Interface mutations in a minibinder designed against an LprI family protein

The starting design was an 80-residue helical minibinder, modelled with its third and fourth helices against a largely helical face of its target, a lysozyme inhibitor LprI family protein from Pseudomonadota. All structures and binding outcomes described here were computed, not measured.

Target sequence: MKRLLWLLLMASSSSMALDCNNATTTLDMNECAAQEQQVVEARLNEVYRNVMKHLEGNEDHYPEVRAKLLEGQRAWIKFREADCEAQYILHQDGTMRNLVHIGCMQSHAEQRIKSLQAFIGSD

Starting binder sequence: SEEELEAARRRVRRMMLEMMRQQGYSEDIIRRMMEYYNSPEGRELFEQFFNDLGQIDPMEVYAFMIVMRQRLGITPEELQ

Structure prediction before any mutation:
């Protein structure tokens, strides 16, 4: 009983730390790109929240701007999902298909971040 | 062939430069990306990444640039 529990604990330490400066296999490249994708998605969500918070101000037209921006964001999410699935299918026979999908999602996110930031402006 | 490879590398170089400019990469980041691209390591990555030299599209180049940035330790924050 105690020896079996000890062996199970020893078997749980098999993974090597991933070094994204030296990711040479497709599996490691995919994982590193997925980690960056999470960072970019978090930034997109933060920018969206900041724009919506800015639009809680006292300008008379802000409630309608917020309503349309929410509608636009939901439509954009569906658009990105479909567009990037099409890209994935287009490259389905390639060894880099997962990287193409991740790149598609990230490219759309970067463009959307810029569009959203324009709502705040520099003023 | 070597001729196909050279032609493909010229096309990808042009596409990357255009993408980096449109995305607002700093001069320093563009220089570091191109230095890596021209290095033996960058050439090896290119050949690993692109199996069909006649059909390289912009989304493949974008994904290739993601891997290059990670090899260089360039974070999303540095791209702003």
């Amino acid at each position: 009983m105690k020896r079996l529990l000890w062996l199970l604990l020893m078997a749980s330490s098999s993974s090597m730390a991933l070094d994204c400066n030296n990711a040479t296999t497709t599996l490691d490249m995919n994982e590193c790109a997925a980690q960056e994708q999470q960072v970019v998605e978090a930034r997109l969500n933060e920018v969206y929240r900041n724009v919506m918070k800015h639009l809680e101000g006292n300008e008379d037209h802000y409630p309608e701007v917020r309503a349309k921006l929410l509608e636009g964001q939901r439509a954009w999410i569906k658009f990105r999902e479909a567009d990037c699935e099409a890209q994935y299918i287009l490259h389905q026979d390639g060894t880099m298909r997962n990287l193409v999908h991740i790149g598609c999602m990230q490219s759309h996110a970067e463009q959307r971040i810029k569009s959203l930031q324009a709502f705040i402006g520099s003023d | 062939s070597e001729e196909e490879l050279e032609a493909a590398r010229r096309r990808v170089r042009r596409m990357m430069l255009e993408m980096m400019r449109q995305q607002g990469y700093s001069e320093d980041i563009i220089r570091r990306m191109m230095e890596y691209y021209n290095s033996p390591e960058g050439r090896e990555l290119f050949e690993q990444f692109f199996n069909d030299l006649g059909q390289i599209d912009p989304m493949e180049v974008y994904a290739f640039m993601i891997v290059m940035r990670q090899r260089l330790g360039i974070t999303p924050e540095e791209l702003q």

Binder helix 4 supplied most of the interface. M59, Y62, A63 and I66 lay along the target helix bearing L99 to S107, while R69 formed a salt bridge with target E36 and Q70 rested against target C32. From binder helix 3, Q48 and F49 met target M96, and D57, in the connecting loop, hydrogen-bonded to target H91. Each mutant was made from and compared with the working design, meaning the best design up to that point.

With M59I, in helix 4, the binder was predicted to hold the target more tightly. Methionine had touched target Q87 and C104, whereas isoleucine sat against G103 and C104. The shorter side chain may have fitted more easily against the target helix. M59I was carried forward.

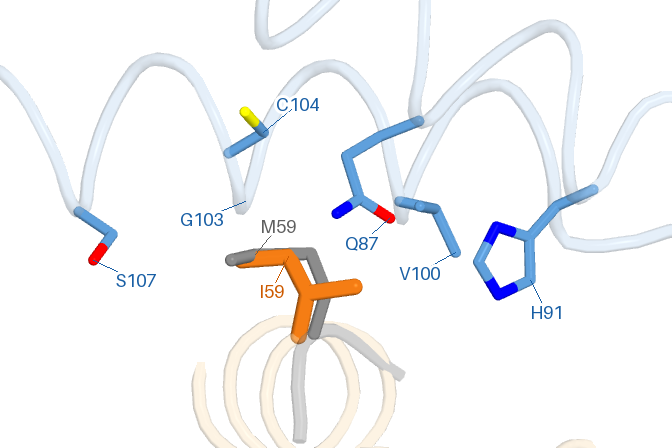
M59I is shown near target Q87, G103 and C104, with the old side chain in gray, the new one in orange and target residues in blue. Dashes in these pictures mark polar contacts in a single prediction; only those that persist from model to model count as bonds in the text.

The prediction placed I66L, also in helix 4, below the working design. Isoleucine had contacted target A33 and Q106, but leucine reached only A33, and binder R69 lost its hydrogen bond to Q106. Because the two side chains are isomers, shape appeared to matter here as well as hydrophobicity. I66 was retained.

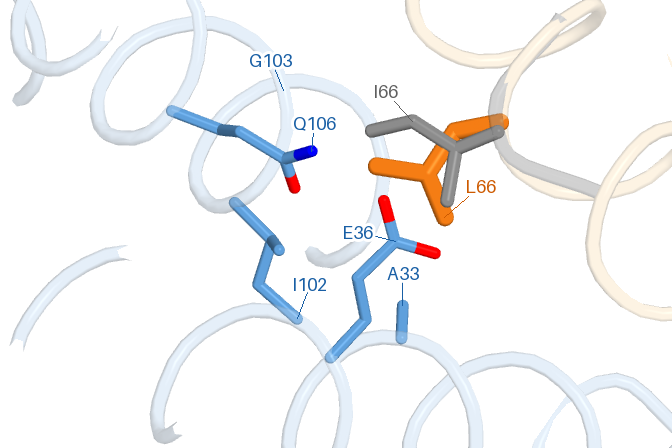
I66L is shown with target A33, E36 and Q106.

When L79A was applied to the binder's C-terminal loop, computed binding went up. Neither leucine nor alanine made lasting contact with the target, so the contacts did not explain the gain. L79A joined the working design.

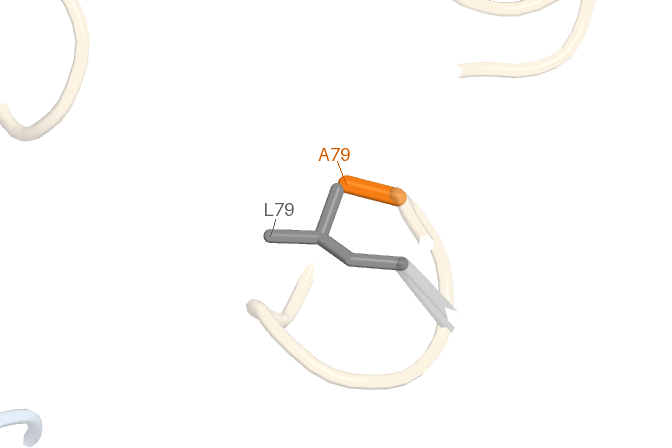
L79A is shown with no target residue near enough to be drawn.

The I66R mutant was predicted to bind far less strongly than the working design. Isoleucine had rested against target Q106, whereas the mutant could not be placed reliably on the target. A long, charged side chain was probably hard to accommodate between the closely apposed helices. The mutation was discarded.

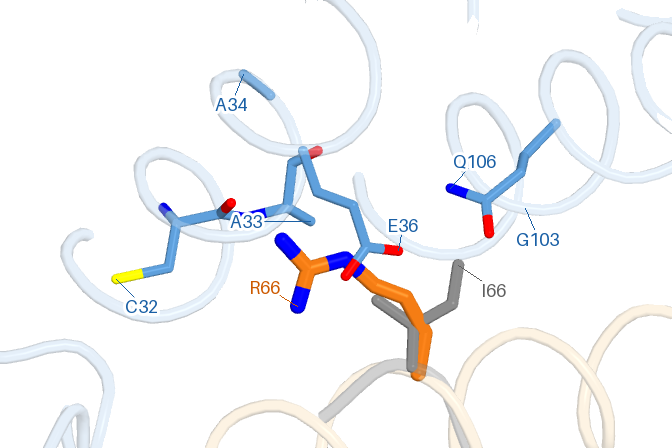
I66R is overlaid on the earlier design's pose, near target A33, E36 and Q106.

Y62L, in helix 4, greatly impaired modelled binding. The tyrosine had lain across target G103, Q106 and S107, while leucine only grazed G103 and S107, and the hydrogen bond from binder D57 to target H91 disappeared. Glycine leaves a shallow patch on a helix surface, which leucine may have been too short to cover. Y62 stayed.

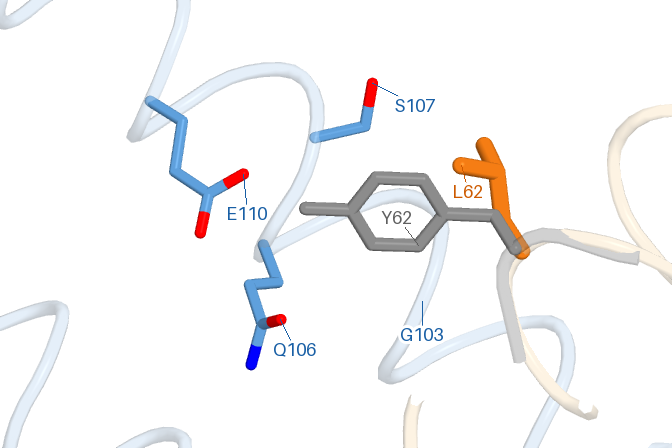
Y62L is shown opposite target G103, Q106 and S107.

For E77Y, in the C-terminal loop, the predicted change in binding was a decrease. Glutamate had made no persistent contact, whereas tyrosine lay against target V40, R43 and E110 and hydrogen-bonded to E110. Binder I59 also shifted from target G103 to V100. The added contacts did not account for the decline, and the mutation was dropped.

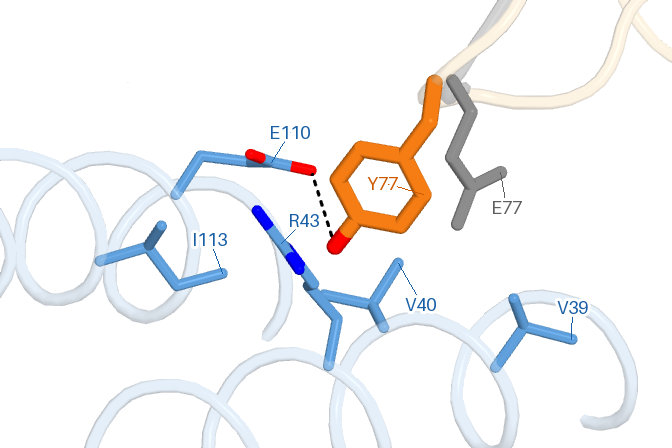
E77Y is shown with target V40, R43 and E110.

With Q70S, in helix 4, the binder was expected to hold the target less tightly. Glutamine had leaned on target C32 and hydrogen-bonded to its backbone, while its own backbone bonded to target N21. Serine made only glancing contact with C20, N21 and C32, suggesting that it was too small for the site. Contacts gained elsewhere, with target I102 and K114, evidently did not compensate, and the mutant was set aside.

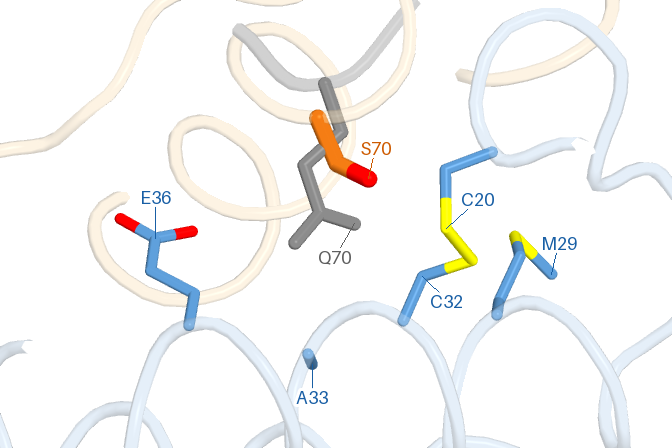
Q70S is shown beside target C20, C32 and E36.

The calculation placed the double mutant Q55P and E60G above the working design. Binder position 55, in the loop before helix 4, stayed clear of the target, and glycine at position 60 gave up the glutamate's contact with target H91. In helix 3, however, Q48 gained contact with target M96, and D52 with G94 and the backbone of T95, although binder I59 and V67 lost contact with target G103 and L99, respectively. Altered backbone preferences around the loop may have seated helix 3 better. Neither mutation could be credited alone, and both were kept.

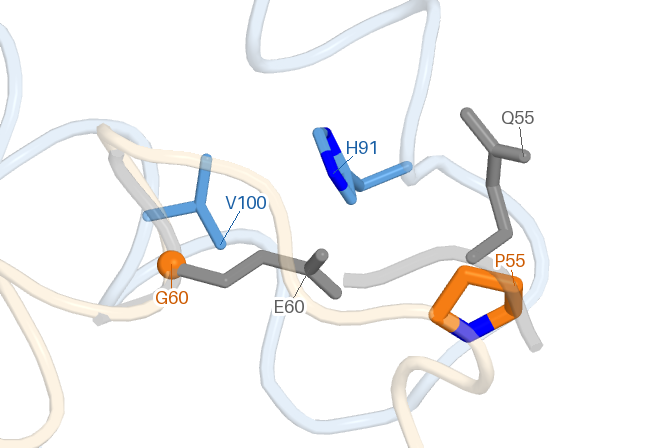
Q55P and E60G are shown with target H91 and V100.

When Q70E was introduced, predicted binding fell sharply. Glutamate still touched target C32, but the earlier hydrogen bonds to N21 and C32 gave way to one with the backbone of A33, and its negative charge lay close to target E36. Binder Q48 and D57 also lost their hydrogen bonds to target T24 and H91. Since glutamate and glutamine are nearly the same size, charge repulsion was the likeliest cause. The mutation was rejected.

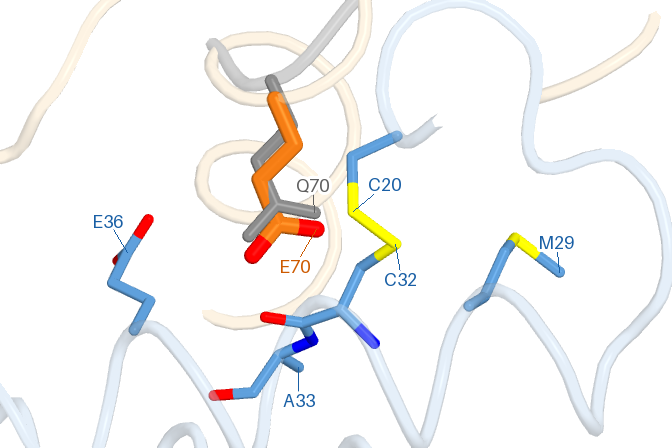
Q70E is shown with target C32, A33 and E36.

The D52L mutant, altered in helix 3, was modelled as binding much more weakly than the working design. Aspartate had nestled against the target loop from G94 to M96, hydrogen-bonding to the backbone of T95 and M96 and to the T95 side chain. Leucine kept only a contact with M96. Its side chain cannot accept hydrogen bonds, which probably cost the binder a polar anchor, and D52 was retained.

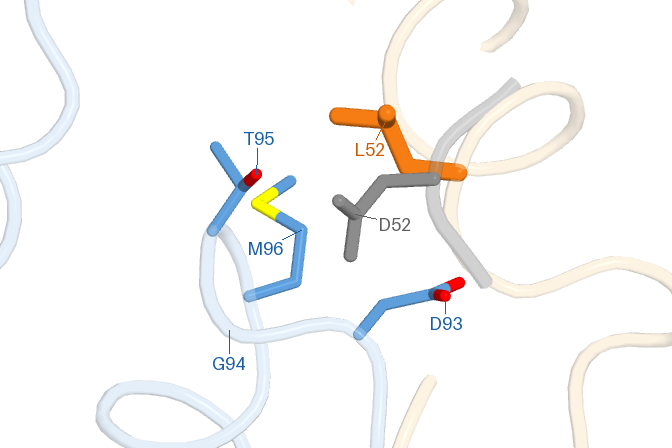
D52L is shown against target G94, T95 and M96.

Together, A63D in helix 4 and E77D in the C-terminal loop severely impaired predicted binding. A63 had touched target L99 and E77 had no regular partner, but the mutant yielded no dependable bound arrangement. Forcing a charge against a nonpolar patch made A63D the more plausible cause, though it was not tested alone. Neither mutation was kept.

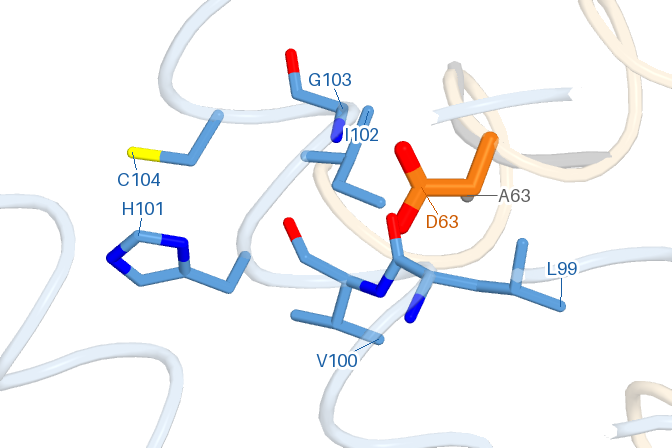
A63D is overlaid on the earlier design's pose, near target L99, V100 and G103.

For A63I, the computed change in binding was a large decrease. Isoleucine kept the alanine's contact with target L99 and added G103, but binder F49, L53 and D57 lost their respective contacts with target L99, V100 and H91. The extra bulk probably wedged the surfaces apart, which suggested that this position had little room even for a nonpolar replacement. A63 stayed.

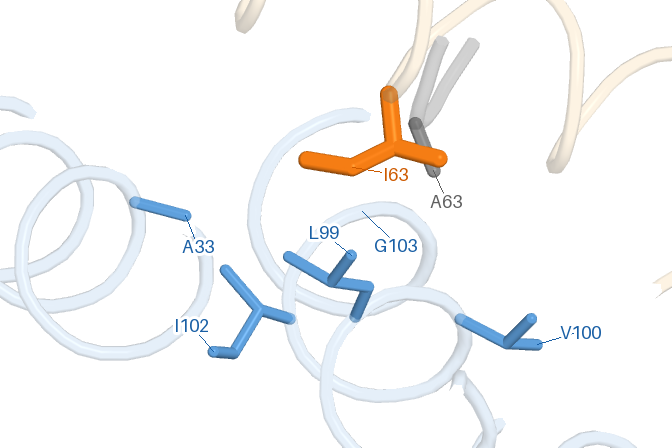
A63I is shown facing target L99, V100 and G103.

With Q48L and F49I in helix 3 and I66E and R69E in helix 4, the binder was predicted to hold the target far less tightly. The original residues had engaged target T24, M96, L99, A33, Q106 and E36, and the mutant's position on the target was too uncertain to assign contacts. Reversing the charge opposite E36 and putting a charge at position 66 were both plausible causes, but the four effects could not be separated. All were discarded.

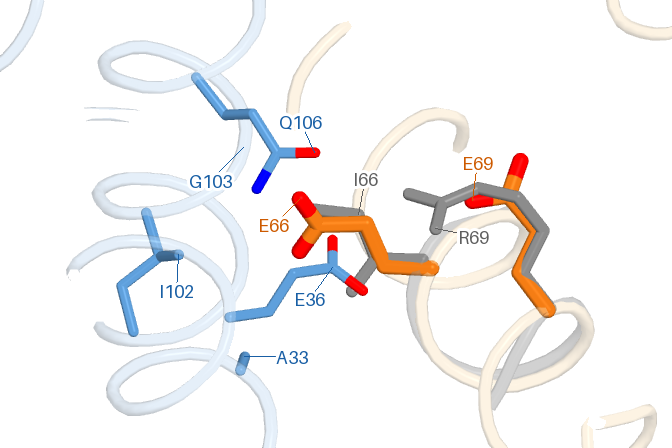
I66E and R69E are overlaid on the earlier design's pose, near target A33, E36 and Q106.

The prediction put I59T about level with the working design. Threonine met the same target residues as isoleucine, namely Q87, V100 and C104, so a smaller, more polar side chain appeared sufficient here. With no clear gain, I59 remained.

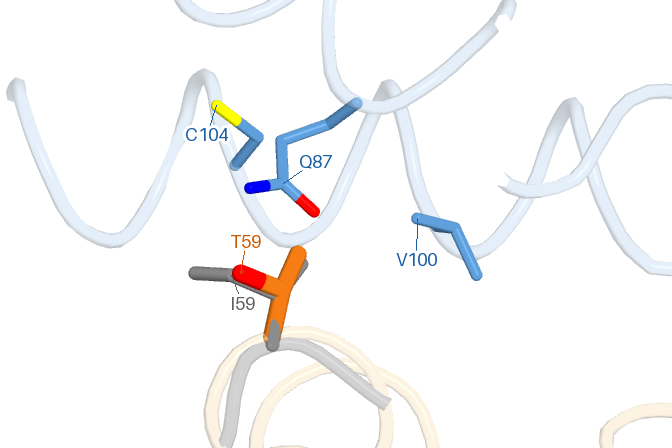
I59T is shown with target Q87, V100 and C104.

When A7E, F50Q, L53M and Q70L were applied together, modelled binding rose. Binder positions 7, in helix 1, and 50, in helix 3, had no sustained target contact before or after. Methionine at position 53 still met target M96 but no longer H91 or V100. Leucine at position 70 gave up the hydrogen bond to target C32, kept the backbone bond to N21 and lay against both C32 and A33. Nearby, binder V67 regained target L99, which F49 lost, and the R71 backbone bonded to target N21. Nonpolar packing at position 70 may have helped, but no mutant isolated it. All four mutations were carried forward.

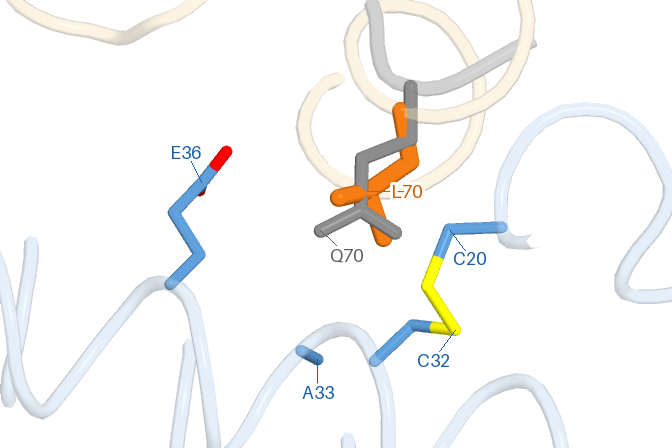
Q70L is shown beside target C20, C32, A33 and E36.

The I59Q mutant was predicted to bind about as strongly as the working design. Glutamine preserved the contacts with target Q87 and C104 but not V100, which binder A63 picked up instead. Position 59 therefore seemed to require neither branching nor strong hydrophobicity, leaving the earlier advantage over methionine only partly explained. I59 was again retained.

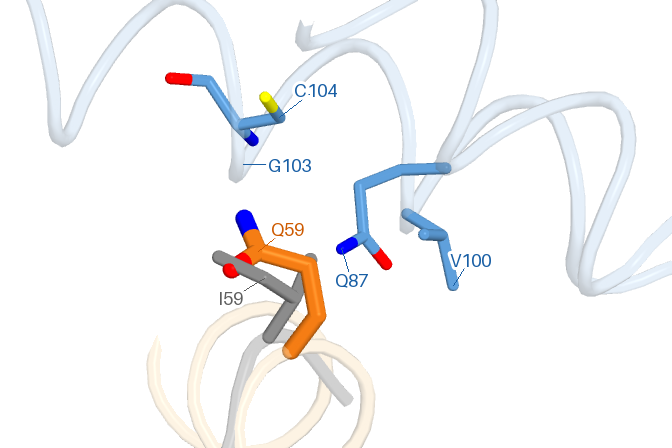
I59Q is shown near target Q87, V100 and C104.

Q48R and Y62R together made little difference to computed binding. R48 kept the contact with target M96 and added hydrogen bonds to T26 and the backbone of T24. R62 still covered target G103 and S107 and exchanged contact with Q106 for a hydrogen bond to Q87, while binder I59, I66 and R71 lost contacts. Arginine may have had the reach that leucine lacked at position 62, or a gain at one site may have masked a loss at the other. The pair was not adopted.

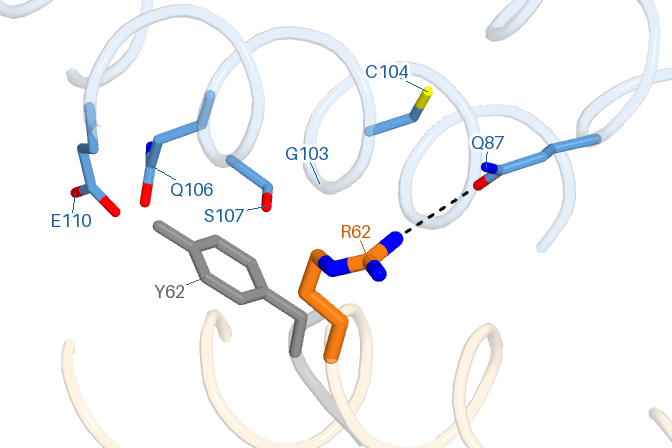
Y62R is shown with target Q87, G103, Q106 and S107.

For F49V, in helix 3, the expected change in binding was a steep decrease. Phenylalanine had pressed against target M96, which valine scarcely reached. The hydrogen bonds from binder D57 to target H91 and from the L70 backbone to target N21 were also lost, suggesting that the large ring helped to seat the whole binder. F49 was kept.

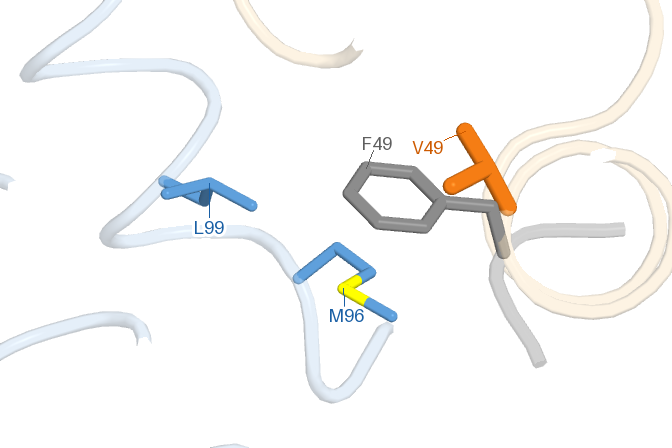
F49V is shown with target M96 and L99.

The best design overall carried A7E, F50Q, L53M, Q55P, M59I, E60G, Q70L and L79A. It was predicted to bind far better than the starting design, and its interface was modelled with confidence.

Final binder sequence: SEEELEEARRRVRRMMLEMMRQQGYSEDIIRRMMEYYNSPEGRELFEQFQNDMGPIDPIGVYAFMIVMRLRLGITPEEAQ

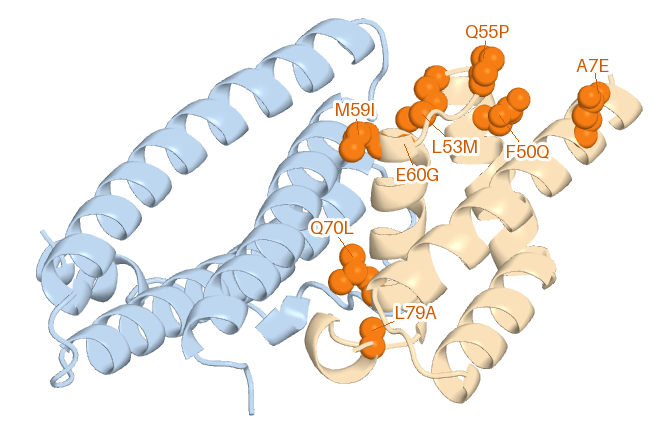
The whole final complex is shown with the target in pale blue, the binder in pale orange and side chains that differ from the start as orange spheres.

Overall, the predictions favored a closely fitted helix 4, supported by helix 3 at the target's G94 to M96 loop. On binder helix 3, they favored a large hydrophobic ring at position 49 against target M96 and a hydrogen-bonding aspartate at 52. On helix 4, they favored a far-reaching side chain such as tyrosine at 62 over target G103 and S107, a small alanine at 63 against L99, isoleucine at 66 against Q106, and an uncharged, medium-sized leucine or glutamine at 70 against C32. Binder position 59 was more tolerant, accepting isoleucine, threonine or glutamine. The hydrogen bond from binder D57 to target H91 and the salt bridge from binder R69 to target E36 persisted in the best design, although neither residue was mutated alone.

The predictions argued against trimming binder positions 49, 62 or 70 to side chains too short to reach the target, adding bulk at 63, making 52 nonpolar, changing shape or adding charge at 66, and placing a negative charge near target E36. Extra contacts alone did not ensure better predicted binding, and a residue away from the interface could still improve it.